# Nanobody design against a Mammaliicoccus topology modulation protein

Target sequence: MKQRIMVIGCPGSGKSTLSNKLHNNLGIPLYHLDEIKWQNSNKTIDSETFEEILKNIIQLDEWIIDGNYNSTLELRMKKADIVIWLNYSRAICIFRVFKRFLQSFYRKSEGGNPKRVSWSFIKFVWNFKDNHDKRLLDLKDKYSNQNEWIILKSKYDTKLFCDKLQES

Starting nanobody (VHH) sequence: QVQLQESGGGLVQAGGSLRLSCAASGSNRIVLKIGWYRQAPGKLRELVAAIKSSKTAKYADSVKGRFTISRDNAKNTVYLQMNSLKAEDTAVYYCNAHGVGFRITSDYWGQGTQVTVSS

Here is the predicted structure of the unmutated complex.
């Protein structure tokens, strides 16, 4: 059976964890967009090469692709059979971004001022989720007759879904 | 919803062969396993063969060595090659897919295809 699966969601939502569970349970090749974009630790490929690699992967009969990378979202969605969206609340997404920022700050001894978190950064994160969700809903409406959407709105929903994967 | 359509059933003499096909269509769910069950009149439905998404196949003891399950992902089709058919293989054969969604697991069934083995 053709099973072409997108995994998308806000940063820190656990996309990679879910994607690994899908890979382990289904035996379907897993592709992380960040690993494709970053050939090595500090080297990125250009956008044309990135799209060419992606176009070859999405023509396969089976794949799991995790990552947002909004400029290629529709390219993947045209081929996907299933879209899994980790759509946690805005508060949770902001909390996770803020928590990661604090963990980065806590681990580094900086001689400078740690007040890099500004109202404009918080406003950017807030507006990003609105714009991202709106774009995803528009694409969902456009492609709803050809892909199945699984929208996971909490860690609890994600756990329930993962448990069902293992019940075979 | 996954829709399953069986084909390839019919009448065959003992020792003969048939190939069943199960074409999957409709809405896409994550399918963990797809396979074949059979039910003879007055008997319970029993597993014949199944193939997981990971391509591991499983067979009932009564059909091991005679039946082979395979899949063609490009055609969304699962096949059951039935060789060395016996009278006791006479049954309605059903395709089954075991899928998973958000909060539920679901089994999808075809309408069945008759296999009759004459002696």
């Amino acid at each position: 059976m053709k099973q072409r699966i997108m995994v998308i969601g806000c940063p820190g939502s656990g996309k990679s964890t879910l994607s690994n569970k899908l890979h382990n349970n289904l035996g379907i090749p897993l592709y992380h967009l960040d690993e494709i974009k970053w050939q090595n630790s500090n080297k990125t490929i250009d956008s044309e090469t990135f799209e060419e690699i992606l176009k070859n992967i999405i023509q396969l009969d089976e794949w799991i692709i995790d990552g947002n990378y909004n400029s290629t979202l529709e390219l993947r969605m045209k081929k996907a059979d299933i879209v899994i969206w980790l759509n946690y609340s805005r508060a949770i997404c902001i909390f996770r971004v803020f928590k990661r920022f604090l963990q980065s700050f806590y681990r580094k001894s900086e001689g400078g001022n740690p007040k890099r978190v500004s109202w404009s950064f918080i406003k950017f994160v807030w507006n990003f989720k609105d714009n991202h969700d709106k774009r995803l809903l528009d694409l969902k409406d456009k492609y709803s007759n050809q892909n199945e959407w699984i929208i996971l709105k909490s860690k609890y929903d994600t756990k329930l879904f993962c448990d069902k994967l293992q019940e075979s | 919803q996954v829709q399953l359509q069986e084909s390839g059933g019919g009448l065959v003499q003992a020792g003969g062969s048939l190939r069943l096909s199960c074409a999957a269509s409709g809405s896409n769910r994550i399918v963990l396993k797809i396979g074949w069950y059979r039910q003879a009149p007055g008997k319970l439905r029993e597993l014949v063969a199944a193939i997981k998404s990971s391509k591991t196949a499983k067979y009932a003891d009564s059909v091991k060595g005679r039946f082979t399950i395979s899949r063609d992902n490009a055609k969304n089709t699962v096949y059951l090659q039935m060789n060395s058919l016996k009278a006791e293989d006479t049954a309605v054969y059903y395709c089954n897919a075991h899928g998973v969604g958000f909060r539920i697991t679901s089994d999808y069934w075809g309408q069945g295809t008759q296999v009759t083995v004459s002696s």

Residues are numbered sequentially along each chain, without an antibody numbering scheme. The site on the topology modulation protein brings together its N-terminus (M1 to Q3), a helix end at L26, strand residues including I82 and L152, and the C-terminal stretch from D157 to S168. The nanobody meets it with all three CDRs and part of its framework.

All structures and binding outcomes here are computed, and none has been checked by experiment. Each trial makes one change to the nanobody and compares the result with the working design, the best sequence up to that point.

## Trial 1: I30L

The predicted outcome of I30L is a large loss in engagement of the target. In CDR1, I30 packs into a hydrophobic patch formed by the target's I5, L26, I82 and F161. With leucine, the complex has no reliable modelled arrangement. Leucine is equally large but branches one carbon farther out, which suggests that the patch selects for shape as well as hydrophobicity. I30 stays.

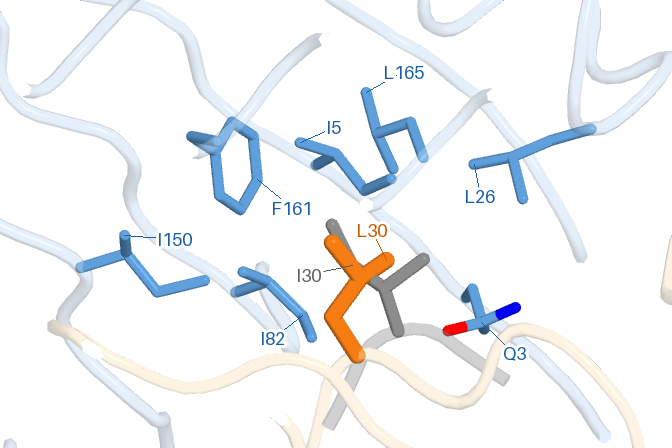
I30L near the target's I5, L26, I82 and F161, with the old side chain gray, the new one orange and target residues blue. These views use one predicted model apiece and draw its polar contacts as dashes; the text counts only contacts that most of the models share.

## Trial 2: N28P

If the nanobody takes N28P, its complex is expected to form more readily. Both asparagine and proline at this CDR1 position rest against the target's D81. Elsewhere, I30 loses contact with the target's I5, and L32 with its S168, so added contacts do not explain the gain. Proline restricts the backbone and may hold the loop in a suitable shape. N28P enters the working design.

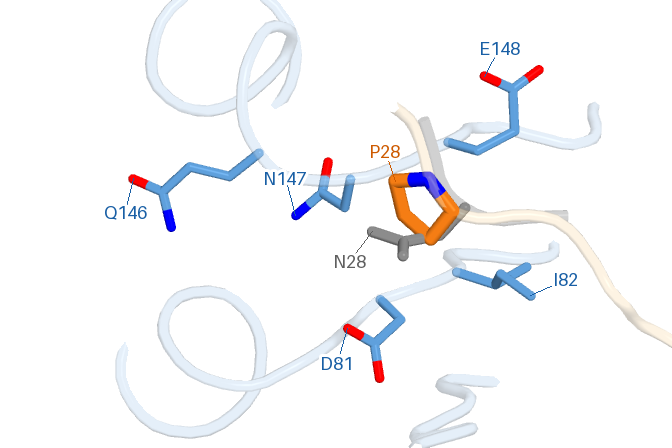
N28P beside the target's D81 and I82.

## Trial 3: S53L

With S53L, predicted binding drops sharply. S53 in CDR2 lies against the target's L26 and hydrogen-bonds to its backbone and to the target's Q3. The leucine variant yields no trustworthy pose. A bulky nonpolar side chain probably fits poorly among these polar groups, which it can cover but cannot bond with. Serine is kept.

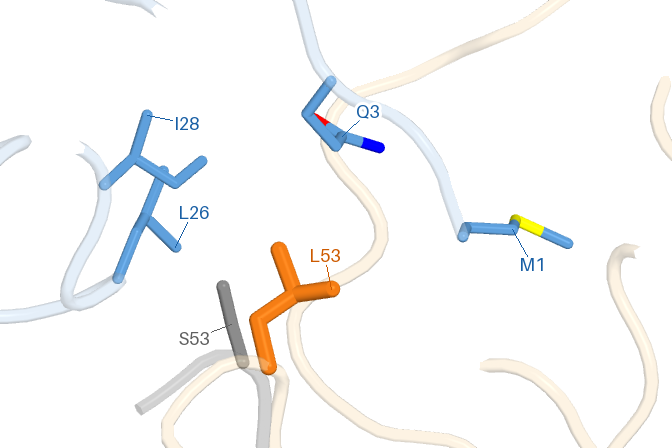
S53L near the target's Q3, L26 and I28.

## Trial 4: V100L

Under V100L, computed affinity goes up. V100 in CDR3 contacts F161 and K164 on the target's C-terminal helix, and leucine keeps these while reaching L165 as well. The nanobody's L32 shifts from the target's L165 to S168, and its K52 gains a hydrogen bond to the S168 backbone. The longer side chain plausibly covers the helix's hydrophobic face more fully. V100L is carried forward.

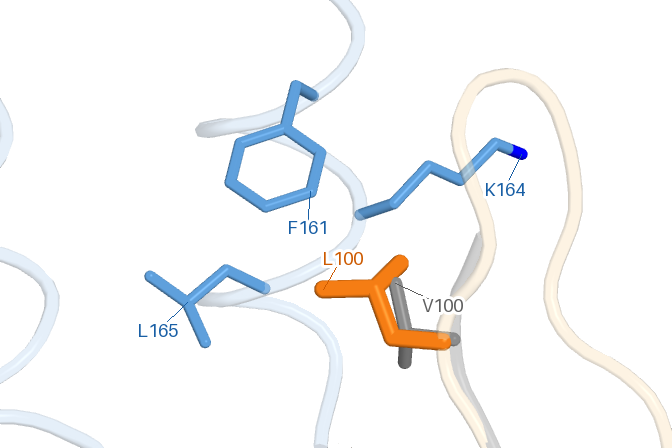
V100L against the target's F161, K164 and L165.

## Trial 5: S53N

S53N is predicted to leave the nanobody neither tighter nor looser. Asparagine gives up serine's hydrogen bonds to the target's Q3 and L26 and only grazes N25, L26 and G27, while the nanobody's I34 picks up the target's M1. Those bonds therefore look dispensable. Asparagine is about as large as leucine, so polarity may be why it is tolerated here. The working design keeps S53.

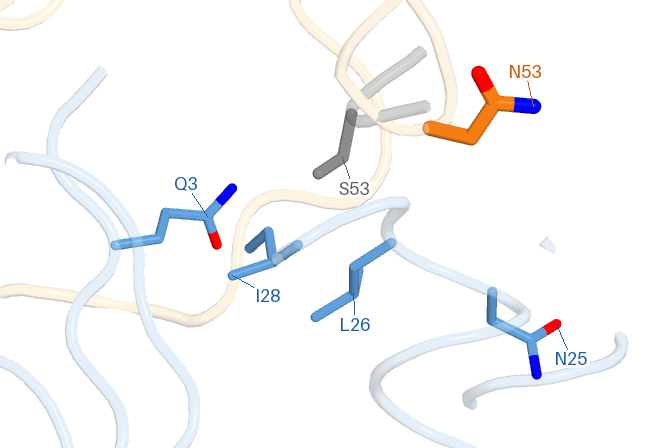
S53N near the target's Q3, N25 and L26.

## Trial 6: I30Q

Of the working design and the I30Q variant, the better predicted binder is the working design, by a wide margin. Isoleucine nestles among the target's L26, I82 and F161, whereas the glutamine variant cannot be placed with confidence. Burying an amide among nonpolar side chains is likely costly, and glutamine also lacks isoleucine's shape. The change is dropped.

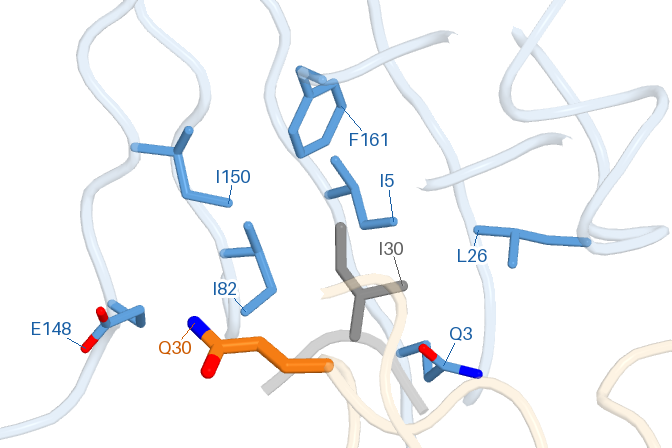
I30Q, superimposed on the earlier design's pose, near the target's L26, I82 and F161.

## Trial 7: H98K

H98K makes no real difference to predicted engagement. Neither histidine nor lysine at this CDR3 position keeps a lasting contact with the target, so the added positive charge has no evident partner. A new contact between the nanobody's V31 and the target's M1 brings no overall gain. H98 stays.

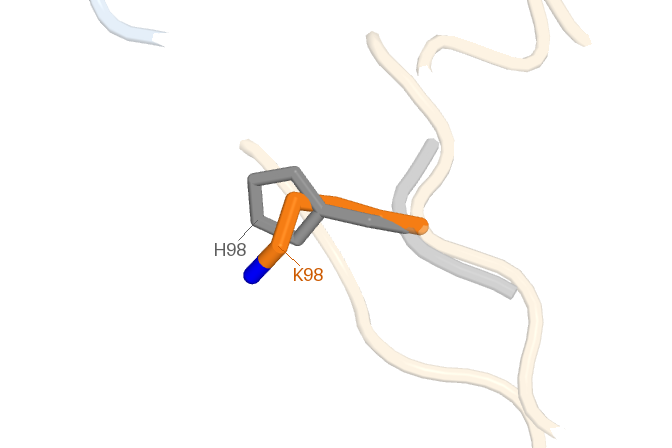
H98K, with no target residue close enough to be drawn.

## Trial 8: S54A

If the nanobody takes S54A, the complex is expected to form about as readily. S54 in CDR2 makes a backbone-to-backbone hydrogen bond with the target's L26, while alanine only brushes L26 and G27. The bonds from K52 to the target's S168 and from S53 to its Q3 also disappear, and I34 gains contact with its M1. This edge of the interface seems able to loosen at little cost. The change is not adopted.

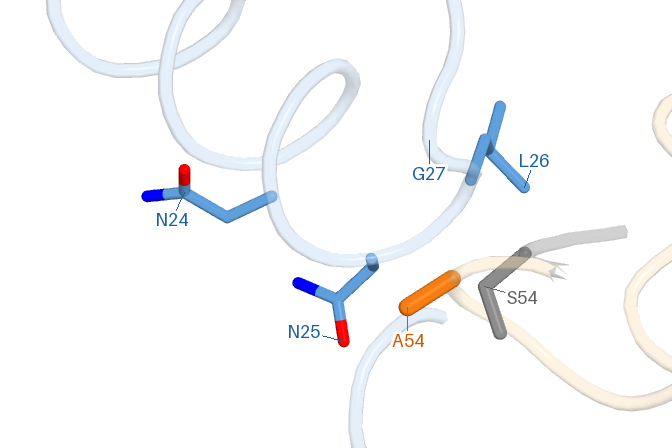
S54A beside the target's N25, L26 and G27.

## Trial 9: K52Q

With K52Q, modelled binding holds steady. K52 in CDR2 hydrogen-bonds to the backbone of the target's S168, which glutamine hardly reaches. S168 ends the chain and may be mobile and exposed to water, so a bond there is probably worth little. K52 remains.

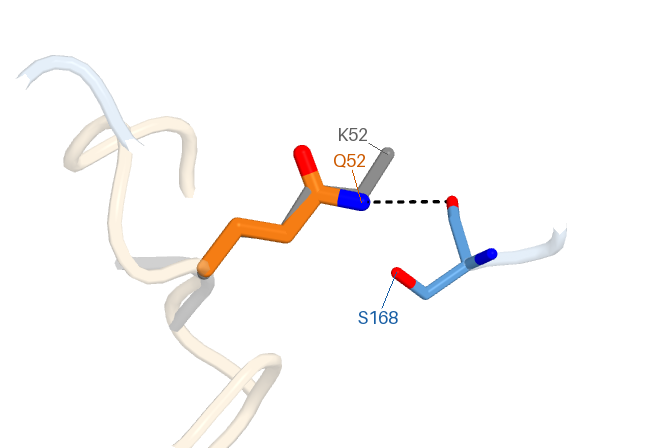
K52Q near the target's S168.

## Trial 10: L32T

Under L32T, predicted affinity stays about level. Leucine and threonine at this CDR1 position both rest on the target's S168, although the nanobody's K52 loses its bond to that residue. A large hydrophobic side chain is apparently unnecessary here. The working design keeps L32.

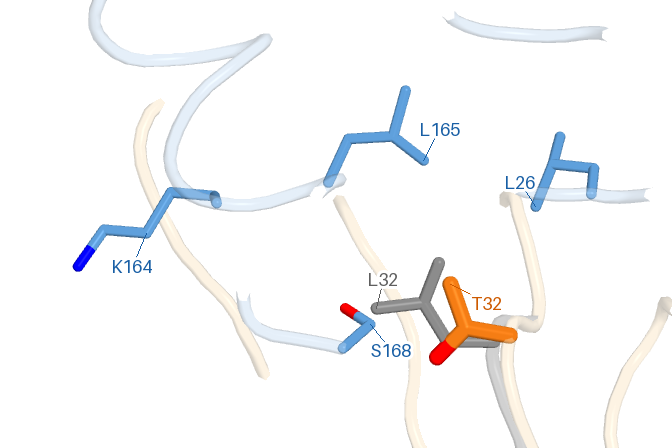
L32T near the target's L165 and S168.

## Trial 11: L100Y

L100Y is expected to make the nanobody a much looser binder. Leucine sits against the target's F161, K164 and L165, but with tyrosine no convincing complex emerges. Since valine fits and leucine does better, the rigid ring and its hydroxyl probably exceed the room beside the helix. L100 is retained.

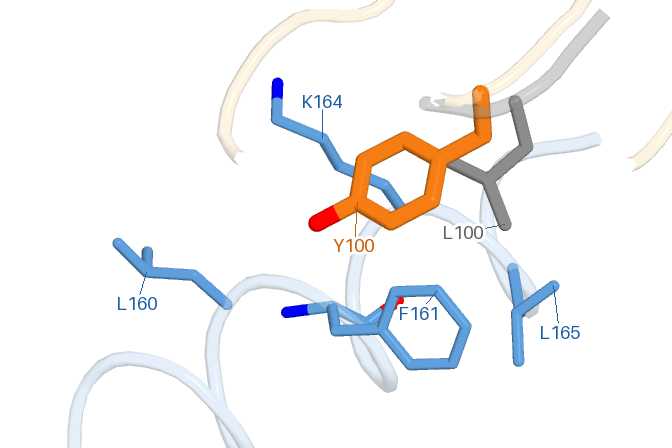
L100Y beside the target's F161, K164 and L165.

## Trial 12: L32I

Between the working design and the L32I variant, the prediction strongly favors the working design. Isoleucine touches the target's S168 just as leucine does, so the contacts do not explain the loss. Branching next to the backbone cannot be the whole cause either, because threonine shares that feature and is tolerated. L32 stays.

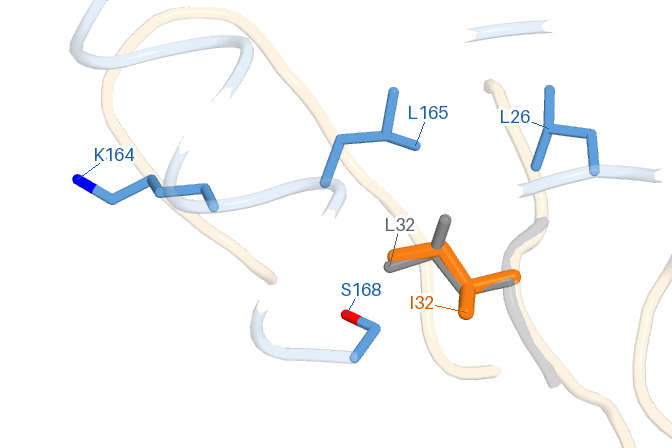
L32I near the target's L26, L165 and S168.

## Trial 13: R29W

The computed outcome of R29W is a loss in engagement. Arginine and tryptophan at this CDR1 position both only skim the target's Q3 and I82, and V31 gains a contact with its M1. The contacts offer no clear cause. One possibility is that the change removes a useful positive charge and leaves a large ring with little to bury against. R29 is kept.

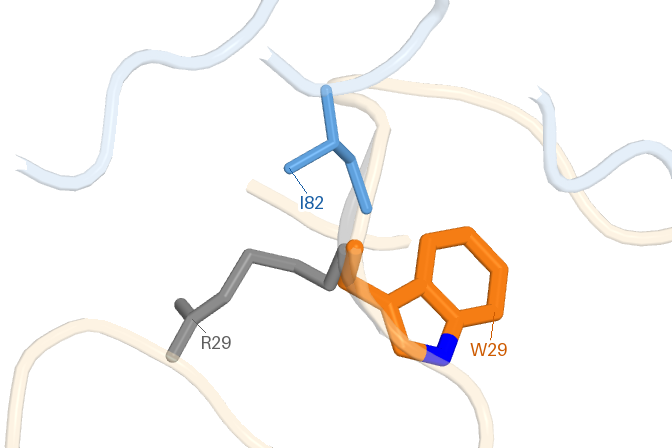
R29W beside the target's I82.

## Trial 14: R103T

If the nanobody takes R103T, the complex is predicted to form more readily. R103 in CDR3 has a salt bridge with the target's D157 in the starting design, but in the working design it makes only glancing contact with D157, L160 and K164. Threonine packs against the target's L160 and F161. A compact side chain with a methyl group probably suits this nonpolar surface better than a long, charged one. R103T joins the working design.

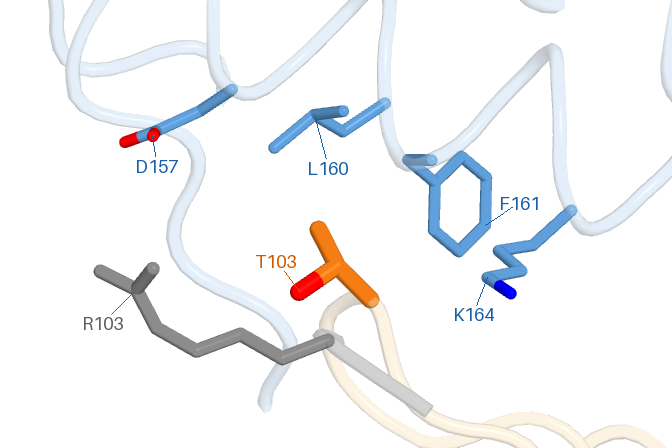
R103T against the target's D157, L160, F161 and K164.

## Trial 15: F102T

With F102T, binding holds steady in the prediction. F102 in CDR3 lies on the target's L152 and D157. Threonine contacts the target's I150 instead, and the neighboring T103 loses its hold on the target's F161. The loop seems to have another, comparable way to settle without the aromatic ring. F102 remains.

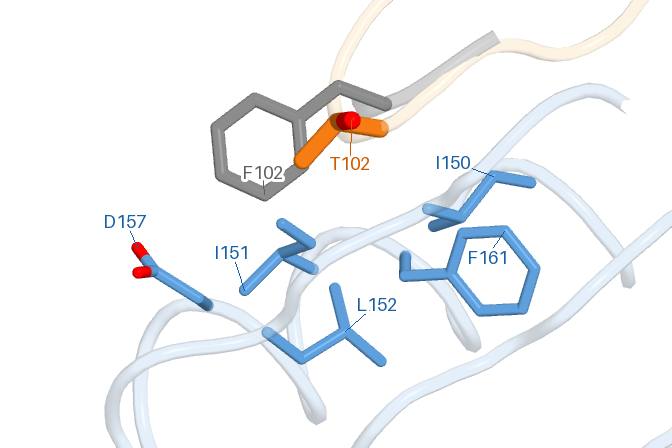
F102T near the target's I150, L152 and D157.

## Trial 16: L32I

Under L32I, now made alongside T103, predicted affinity goes down, though less steeply than before. Position 32 again touches the target's S168 with either side chain. The nanobody's N73 gains contact with the target's D61, while T103 loses contact with its F161. That loss may contribute, but it also occurs with F102T at no clear cost, so the cause remains uncertain. Leucine is kept.

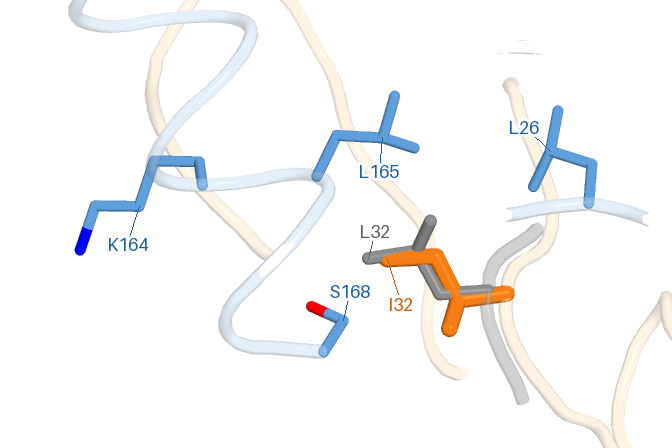
L32I near the target's K164, L165 and S168.

## Trial 17: I30N

I30N is predicted to make the nanobody a far looser binder. Isoleucine's packing against the target's L26, I82 and F161 gives way to a complex with no dependable pose. Asparagine is polar and differently shaped. Taken with leucine and glutamine, it suggests that the patch needs both isoleucine's nonpolar character and its geometry. I30 stays.

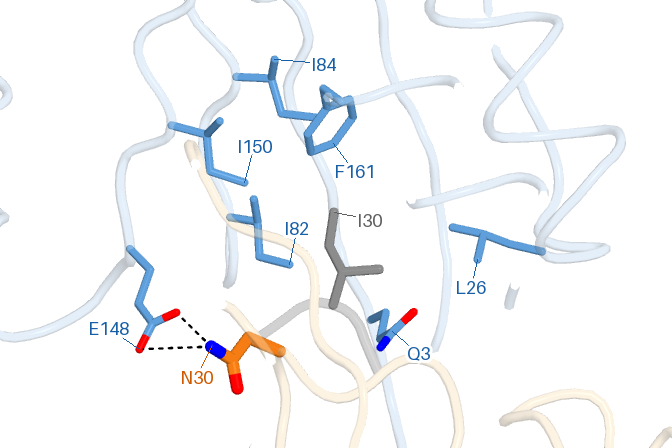
I30N near the target's L26, I82 and F161.

## The resulting design

The best design overall carries N28P, V100L and R103T. It is predicted to bind far better than the starting nanobody, with moderate confidence in the modelled interface.

Final sequence: QVQLQESGGGLVQAGGSLRLSCAASGSPRIVLKIGWYRQAPGKLRELVAAIKSSKTAKYADSVKGRFTISRDNAKNTVYLQMNSLKAEDTAVYYCNAHGLGFTITSDYWGQGTQVTVSS

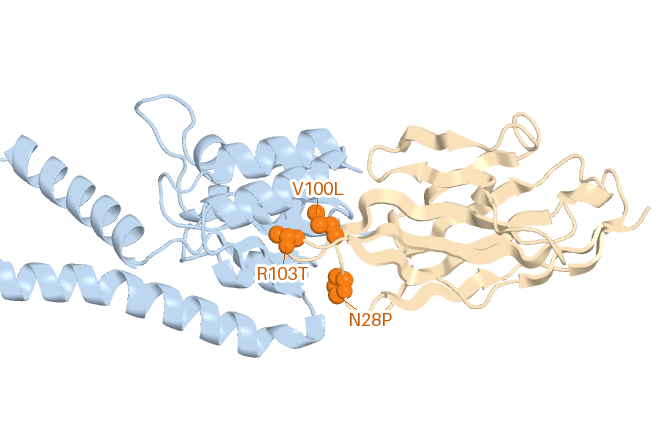
The whole final complex, with the target pale blue, the nanobody pale orange and the side chains that differ from the start as orange spheres.

## What the target wants from a binder

The predictions favor closely fitted packing around the target's F161. Nanobody I30 fills the patch made by the target's L26, I82 and F161, and none of the replacements tried is tolerated. Along the target's C-terminal helix, leucine is preferred at nanobody position 100 and compact threonine at 103. In CDR1, proline is favored at 28, and so is arginine over tryptophan at 29, where the final model shows a salt bridge to the target's E148.

The nanobody's framework also contacts the target's M1, K2 and E62 through A24, R71, N73 and N76, but no trial tests these positions. Positions 52, 54, 98 and 102 each accept the substitution tried, while 53 accepts serine or asparagine and 32 accepts leucine or threonine.

The predictions argue against leucine or an amide at 30, leucine at 53, tyrosine at 100, isoleucine at 32 and tryptophan at 29. For this target, they favor getting side-chain shape right at the hydrophobic center over preserving every hydrogen bond at the rim.